Fitting a helical minibinder to a lysine-rich protein surface

A surface crowded with lysine and arginine poses an awkward chemical problem. Its charged side chains are flexible and well hydrated, so a binder must repay the cost of ordering them and displacing their water, with few nonpolar groups available to bury. The site considered here, on a carboxypeptidase regulatory-like domain-containing protein from Sphingobacterium, is such a surface, spread over strands and loops.

The target sequence was: MKKLVTLITFCLMYLFSFAQGNVEVKGKVTDENGQAIAKAEVVINNTTHTLTTNEKGEFSINLPEGKYVIKVSKLAYGTKRVVLEVVSDTQVDVSLEKIKRSKTSRA

The starting binder, of 80 residues, was: SNPPPYNRDFIIEFVNQNVEAAAAVADDDDEELDRLIEQLEDQLDQQPADNFDGIRQLLQRFQQRVQQFIRERLLRRLLQ

The two are predicted to dock like this:
């Protein structure tokens, strides 16, 4: 009886530990002028985890504690990689540069 | 065994190389270039990540439209 309860308790503690929630990671993507970039793609560790920034340039994901490489990209902007160590609720800010257009003027 | 011919890095690089070429002949407010980029982005968003043939066709079509855009802007400058 007592050994069975102890085993069940150990299994429940193990399952509870395995089912622990992840840490929330929030981010914001802006251009070089500080303006938000919507619909930017955020890719984590070259995996299938893909996020898209909202109208405020923000994204959010829950991740296990650990070290990650986050790639942020958008068509017509440069790509940026950020190394992030997730320990607790984390904020990451990323700035992308837009591809410059010609400013040819007739003098 | 599945070949991954198009990852996101390749798509971004391919598109950005074409945009850089177009940007060299486009003014800051060239709305047609903005529309081409936006249209491609919308079309790519509708594609499954593993629809390699569909993605390839969209990228090729985008490149053709960018080449036409560049040609029209260069011709316009020559005729002025």

All structures and effects described here came from computational prediction and evaluation of the interface, not from measurement.

In the starting model, the binder's first two helices lay against target L75, A76 and I99, while the loop between them met target R101 and S102. Each design was made from the current lead, initially this starting binder, and compared with it. Substitutions always refer to the binder.

The first design was D27N/L40R. Loop residue D27 had grazed target R101, S102 and T104, and L40 in helix 2 had packed against target L75. The pair was predicted to destabilize the complex greatly, and no reliable binding arrangement emerged. Placing a charge against a leucine may have been costly, as may removing an acid near a basic segment.

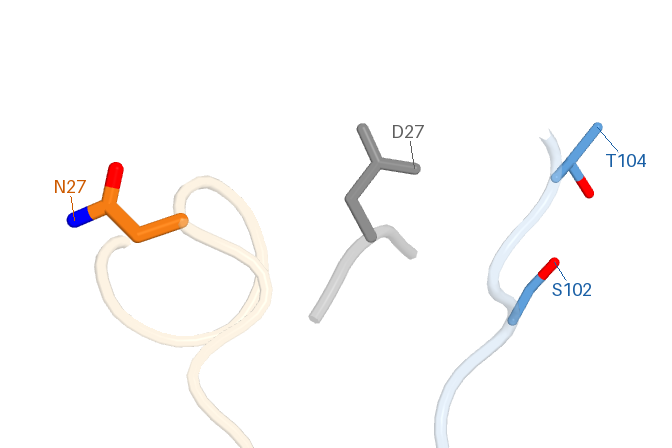
D27N overlaid on the earlier pose near target S102 and T104, with the old side chain gray, the new one orange and target residues blue. Throughout, dashed lines are the polar contacts of just the one model drawn; only those that persist from model to model count as bonds in the text.

In V25L/E41Y, helix 1 residue V25 had no steady partner, whereas binder E41 in helix 2 had formed a salt bridge with target K74 and packed on L75. The modelled interaction became much weaker, with no dependable placement of the binder. Tyrosine cannot supply the negative charge that had paired with the lysine, a plausible cause.

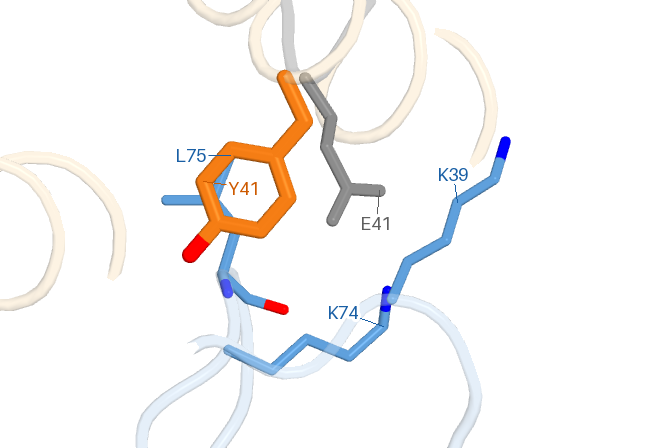
E41Y overlaid on the earlier pose, with target K39, K74 and L75.

A24G/D34L altered a helix 1 alanine that had brushed target S102 and a helix 2 aspartate that had paired with target R101. This design was predicted to bind far worse, and its position on the target was uncertain. Leucine cannot form the salt bridge and glycine tends to loosen helices, so either could have contributed.

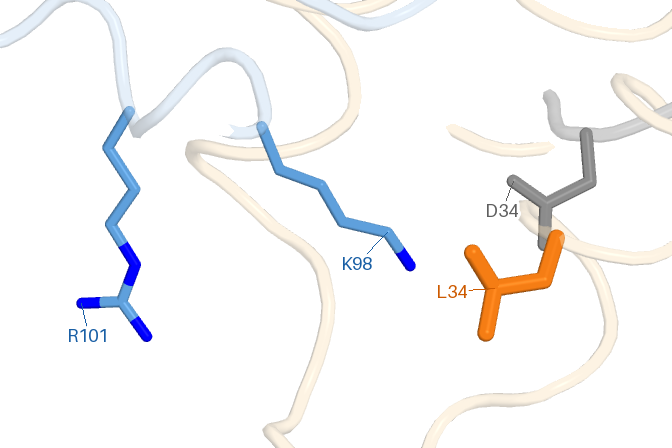
D34L, with target K98 and R101.

Next came E20R/D28E. In helix 1, E20 had packed on target I99, and in the loop the backbone of D28 had hydrogen-bonded to target R101. Together the substitutions were predicted to stabilize the complex, and the design became the current lead. R20 still packed on I99, while E28 only skimmed target R101, S102 and K103. These contacts did not readily explain the gain.

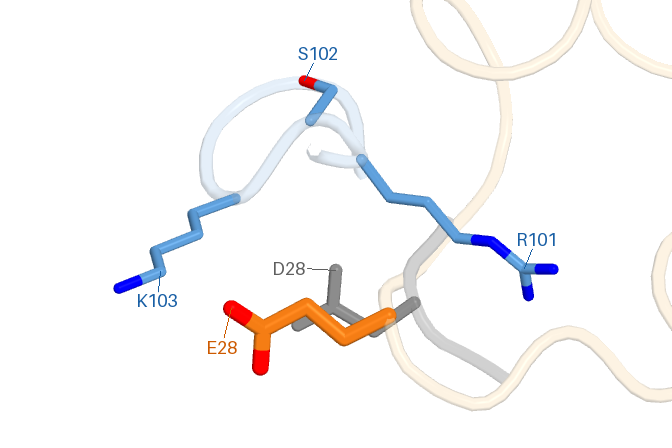
D28E, with target R101, S102 and K103.

D9N/I11R/D34E/L44M involved both interface helices. In the current lead, D9 had formed salt bridges with target K71 and R81, and D34 with target K98 and R101; I11 and L44 had lain at the fringe of target L75. The modelled interaction got weaker. N9 hydrogen-bonded to target K71 and, through its backbone, to target E41. E34 kept both salt bridges, R11 and M44 stayed peripheral, and binder D45 gained a bridge to target K39. With so much preserved, no single cause stood out.

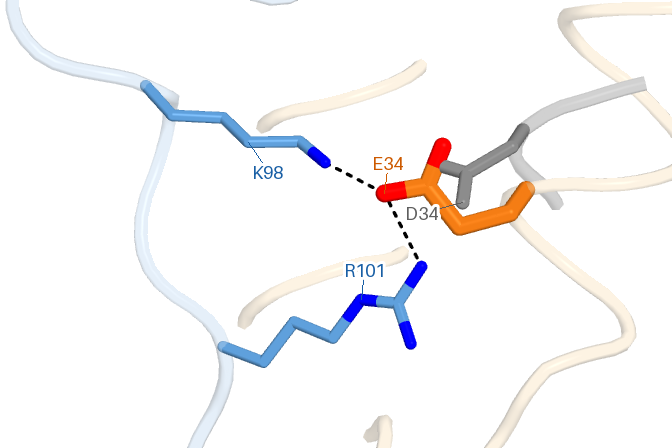
D34E, with target K98 and R101.

N7P/D9S/Q64R also replaced D9, the partner of target K71 and R81, along with a loop residue and a helix 3 residue that lacked steady contacts. The design was predicted to bind better and took over as the current lead. S9 only grazed target E41, and P7 and R64 made no lasting contact. Binder R8 lost its salt bridge to target E41 but hydrogen-bonded to the backbone of target K39; I12 gained packing on target E41, and N16 reached the backbone of target K74. Helix 1 may have seated more favorably, outweighing the lost ion pairs.

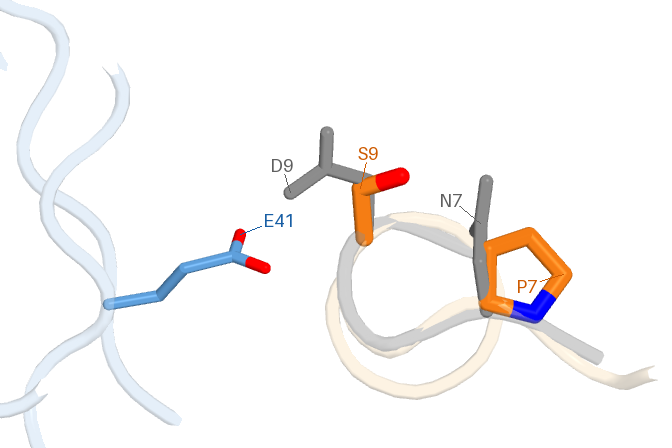
D9S and N7P near target E41, with the old binder overlaid on the new pose.

In D27S/D34V/I37M, loop residue D27 had by now paired with target R106, D34 had bridged target K98 and R101, and I37 in helix 2 had packed on target A76. A large destabilization was predicted. S27 and V34 retained only glancing contacts, although M37 packed on both L75 and A76. Removing acids that faced basic residues was the likeliest explanation.

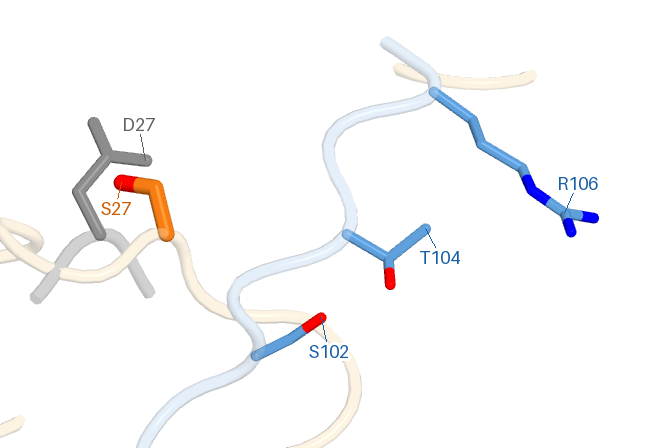
D27S, with target S102, T104 and R106.

I12V/N16R/R20H/A26K ran along helix 1 into the loop. I12 had packed on target E41, S73 and L75, R20 on I99, and A26 on R101. N16 had hydrogen-bonded to the backbone of target K74, A76 and Y77 while packing on L75 and I99. Predicted binding was far worse, without a convincing docked structure. Arginine probably could not reproduce the close fit of the small asparagine amide, though the other substitutions may have shared the blame.

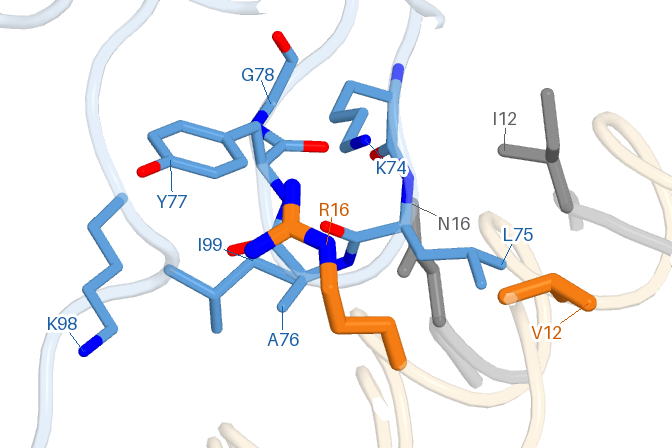
N16R and I12V overlaid on the earlier pose, with target K74 through G78, K98 and I99.

R8H/V15L/L33A/E41R changed residues on both helices. R8 had contacted target E41 and the backbone of K39, V15 had packed on target L75, L33 had rested on target R101, and binder E41 had paired with target K74. The modelled interaction weakened sharply, and the binder found no well-defined position. Among several possible causes, arginine at position 41 would turn attraction to the lysine into repulsion.

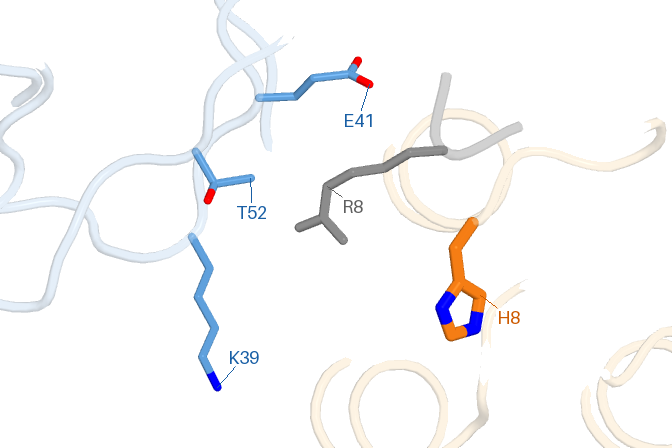
R8H overlaid on the earlier pose, with target K39, E41 and T52.

For S9E/R20E/A23L/L33I, the old contacts were a light touch of S9 on target E41 and packing of R20 on target I99 and of A23 and L33 on target R101. A23 had also made a backbone-to-backbone hydrogen bond with target S102. The combination was predicted to bind much worse. E9 formed a salt bridge with target K71 and E20 still packed on I99. L23 packed on I99 and R101 but lost the S102 bond, I33 lost steady contact, and I12 and N16 gave up some contacts. The new ion pair apparently could not offset the disturbed fit.

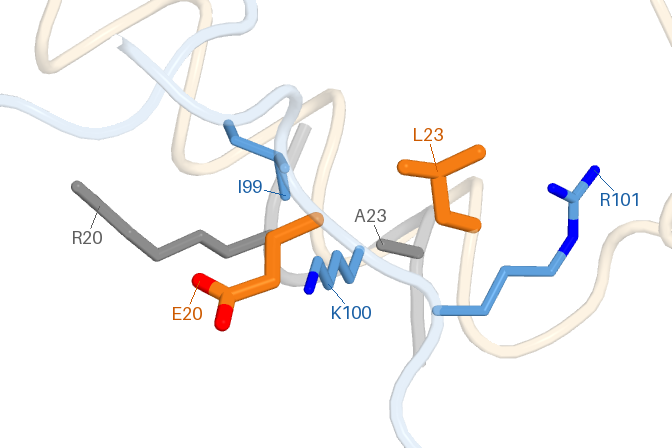
A23L and R20E, with target I99, K100 and R101.

A24L/I37K replaced the alanine at the edge of target S102 and the isoleucine that had covered target A76. It was predicted to destabilize the complex severely, leaving no trustworthy pose. Lysine would bring a positive charge into a nonpolar contact beside target K74, a likely penalty, although the larger side chain at position 24 was not examined separately.

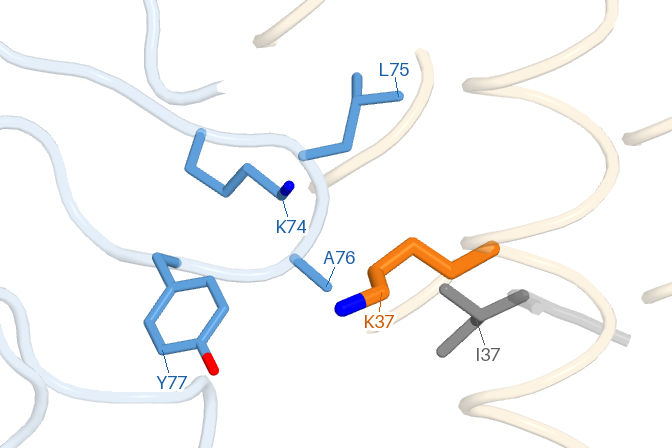
I37K, with target K74, L75, A76 and Y77.

Y6F/F52Y/R61Q/L74R changed one residue in the N-terminal loop and three in helix 3, none of which had steadily touched the target. The modelled interaction got stronger, making this the current lead. The new side chains likewise made no steady contact. An indirect effect on the binder's fold was possible, but the contacts offered no explanation.

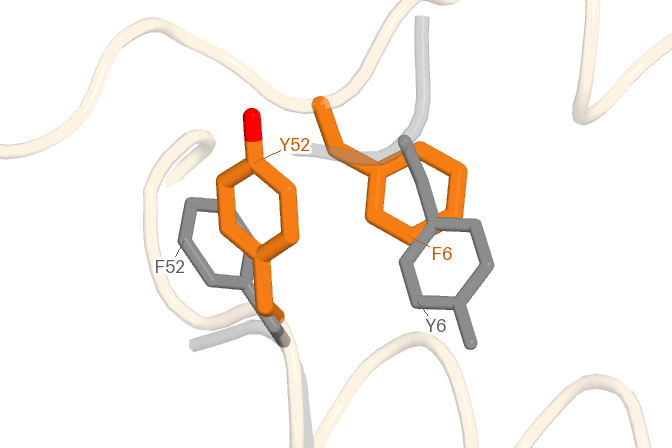
Y6F and F52Y, with no target residue close enough to be drawn.

In R20K/A23L/D27P, R20 had packed on target I99, A23 had met target R101 and S102, and D27 in this lead had hydrogen-bonded to target T104. The design was predicted to bind far worse. K20 stayed on I99, but L23 shifted to target I99 and K100, and P27 had no steady partner. Salt bridges appeared from binder E28 to target K100 and from D42 to K39, while R8, I12 and N16 each lost a contact. The bulkier leucine or the rigid proline may have displaced the target's loop.

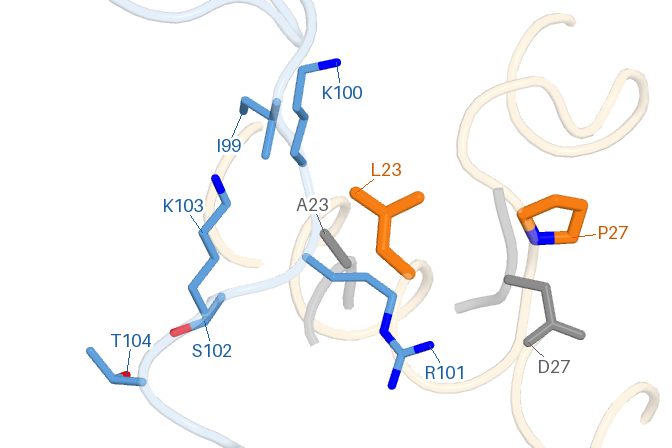
A23L and D27P, with target I99 through T104.

R8I/D30P/L33I/E41F replaced the arginine bonded to the backbone of target K39, the acid paired with target K74, and two partners of target R101: D30, through its backbone, and L33, through packing. The predicted complex was greatly destabilized and had no reliable geometry. Isoleucine and phenylalanine cannot make the polar side-chain contacts they replaced, and proline may have distorted the loop.

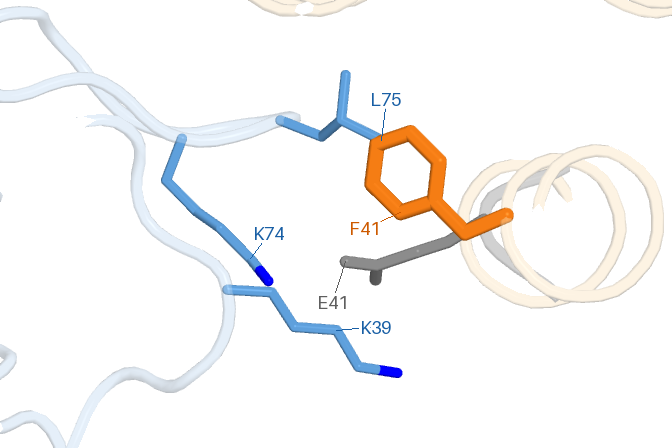
E41F overlaid on the earlier pose, with target K39, K74 and L75.

S9N/A23E/D30E/L33V combined a change at S9, now hydrogen-bonded to target E41, with changes at three residues surrounding target R101. A much weaker interaction was computed. N9 bonded to target E41 through its backbone, E23 moved to target I99 and K100, E30 only brushed K100, and V33 lost steady contact. Binder A26, E28 and D34 also lost their links to target S102, K103 and R101, respectively. Added negative charge evidently did not substitute for shape in this region.

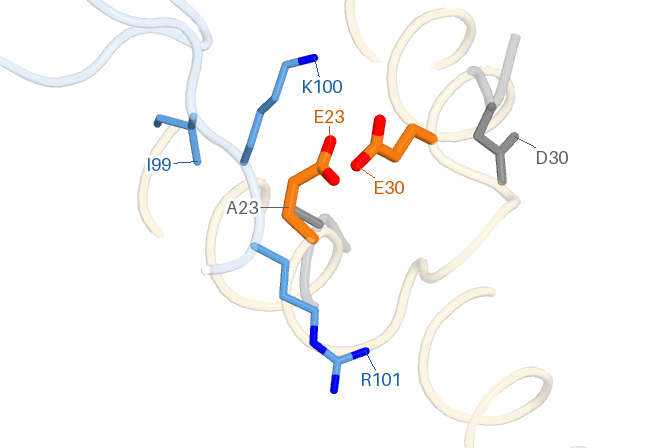
A23E and D30E, with target I99, K100 and R101.

R8H/R20Y/A23L/I37Y replaced residues that had contacted target K39 and E41, I99, R101 and S102, and A76, in that order. Binding was predicted to be far worse, and the binder could not be placed with confidence. Crowding by the larger side chains at positions 23 and 37 was one reasonable inference.

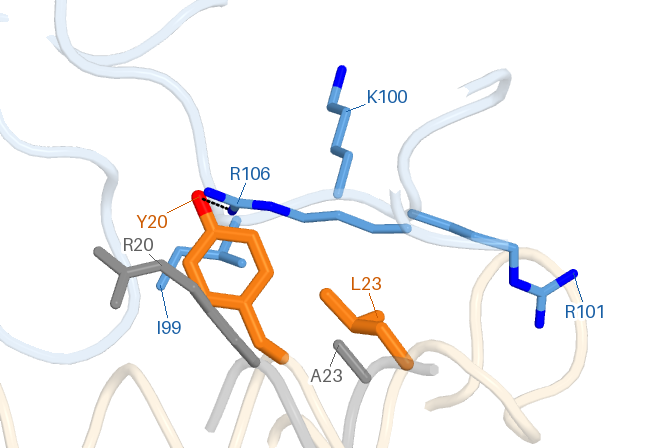
A23L and R20Y, with target I99, K100, R101 and R106.

N16G/A23S changed the asparagine bonded to the backbone of target K74, A76 and Y77, and the alanine against target R101 and S102. The modelled interaction became much weaker. S23 preserved the alanine's contacts, whereas G16 merely grazed target I99; I12 also lost its packing on target E41, and E28 its bridge to target K103. This pointed to the missing amide, perhaps compounded by glycine's poor helix propensity.

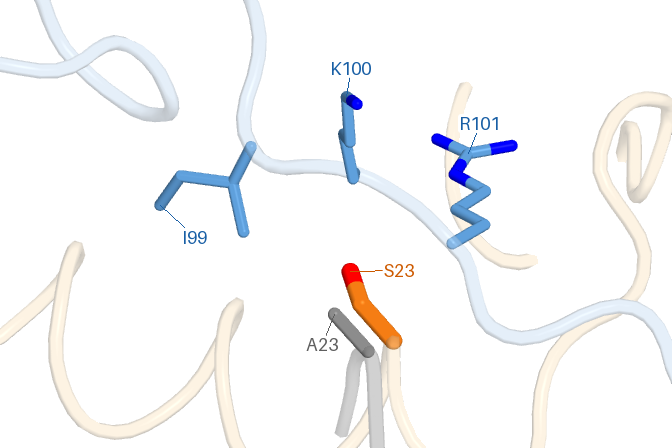
A23S, with target I99, K100 and R101.

In E13Q/V19S/E28D/I37L, E13 had no steady partner, V19 in helix 1 had packed on target A76 and I99, E28 had paired with target K103, and I37 had covered A76. The substitutions were predicted to destabilize the complex markedly. Q13 remained out of contact and L37 still packed on A76, but S19 barely reached I99 and the shorter D28 lost the salt bridge. Reduced nonpolar burial and reduced reach probably both mattered.

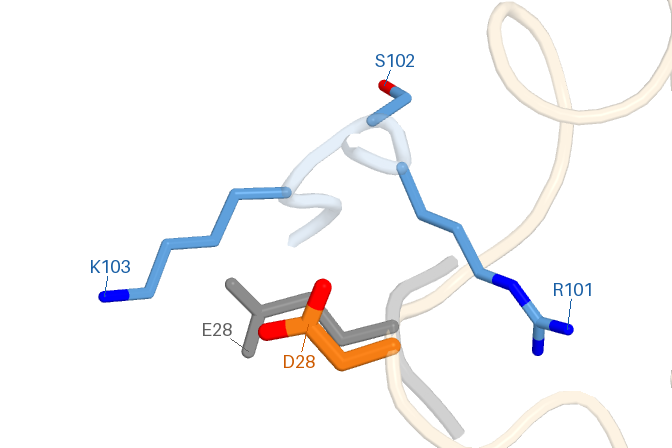
E28D, with target R101, S102 and K103.

The best design overall therefore carried E20R/D28E, N7P/D9S/Q64R and Y6F/F52Y/R61Q/L74R. It was predicted to bind far better than the starting binder, with a confidently modelled interface.

Its sequence was: SNPPPFPRSFIIEFVNQNVRAAAAVADEDDEELDRLIEQLEDQLDQQPADNYDGIRQLLQQFQRRVQQFIRERRLRRLLQ

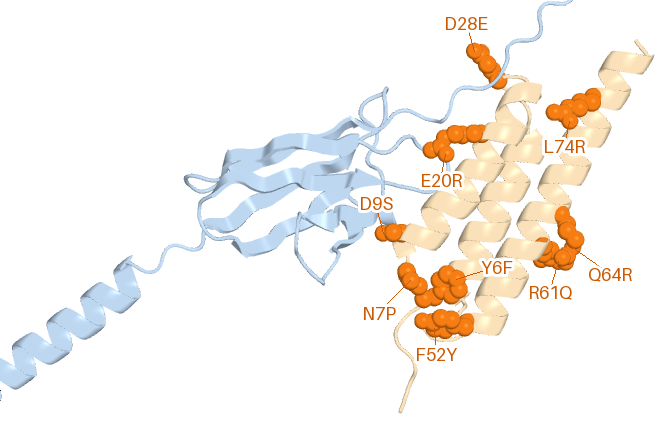
The final complex, with the target pale blue, the binder pale orange and side chains that differ from the start as orange spheres.

Because substitutions always came in groups, the preferences at individual positions remained inferences. The predictions favored a compact nonpolar core, with binder I12, V15, V19 and I37 covering target L75, A76 and I99, and N16 bonding to the backbone of the target's K74–Y77 loop. Around target R101 and S102, they favored a small residue at position 23, leucine at 33 and intact backbone hydrogen bonds from A23, A26 and D30.

At the rim, the models favored acids at binder positions 28, 34, 41 and 45, facing target K103, K98 and R101, K74, and K39, respectively, with D27 near target T104. They also retained R8 and preferred a small serine at 9 and arginine at 20, so more negative charge was not automatically better. The changes to avoid, on these predictions, were bulk at position 23, polar or charged groups in the nonpolar core, replacement of N16, and loss of the acids at 34 and 41.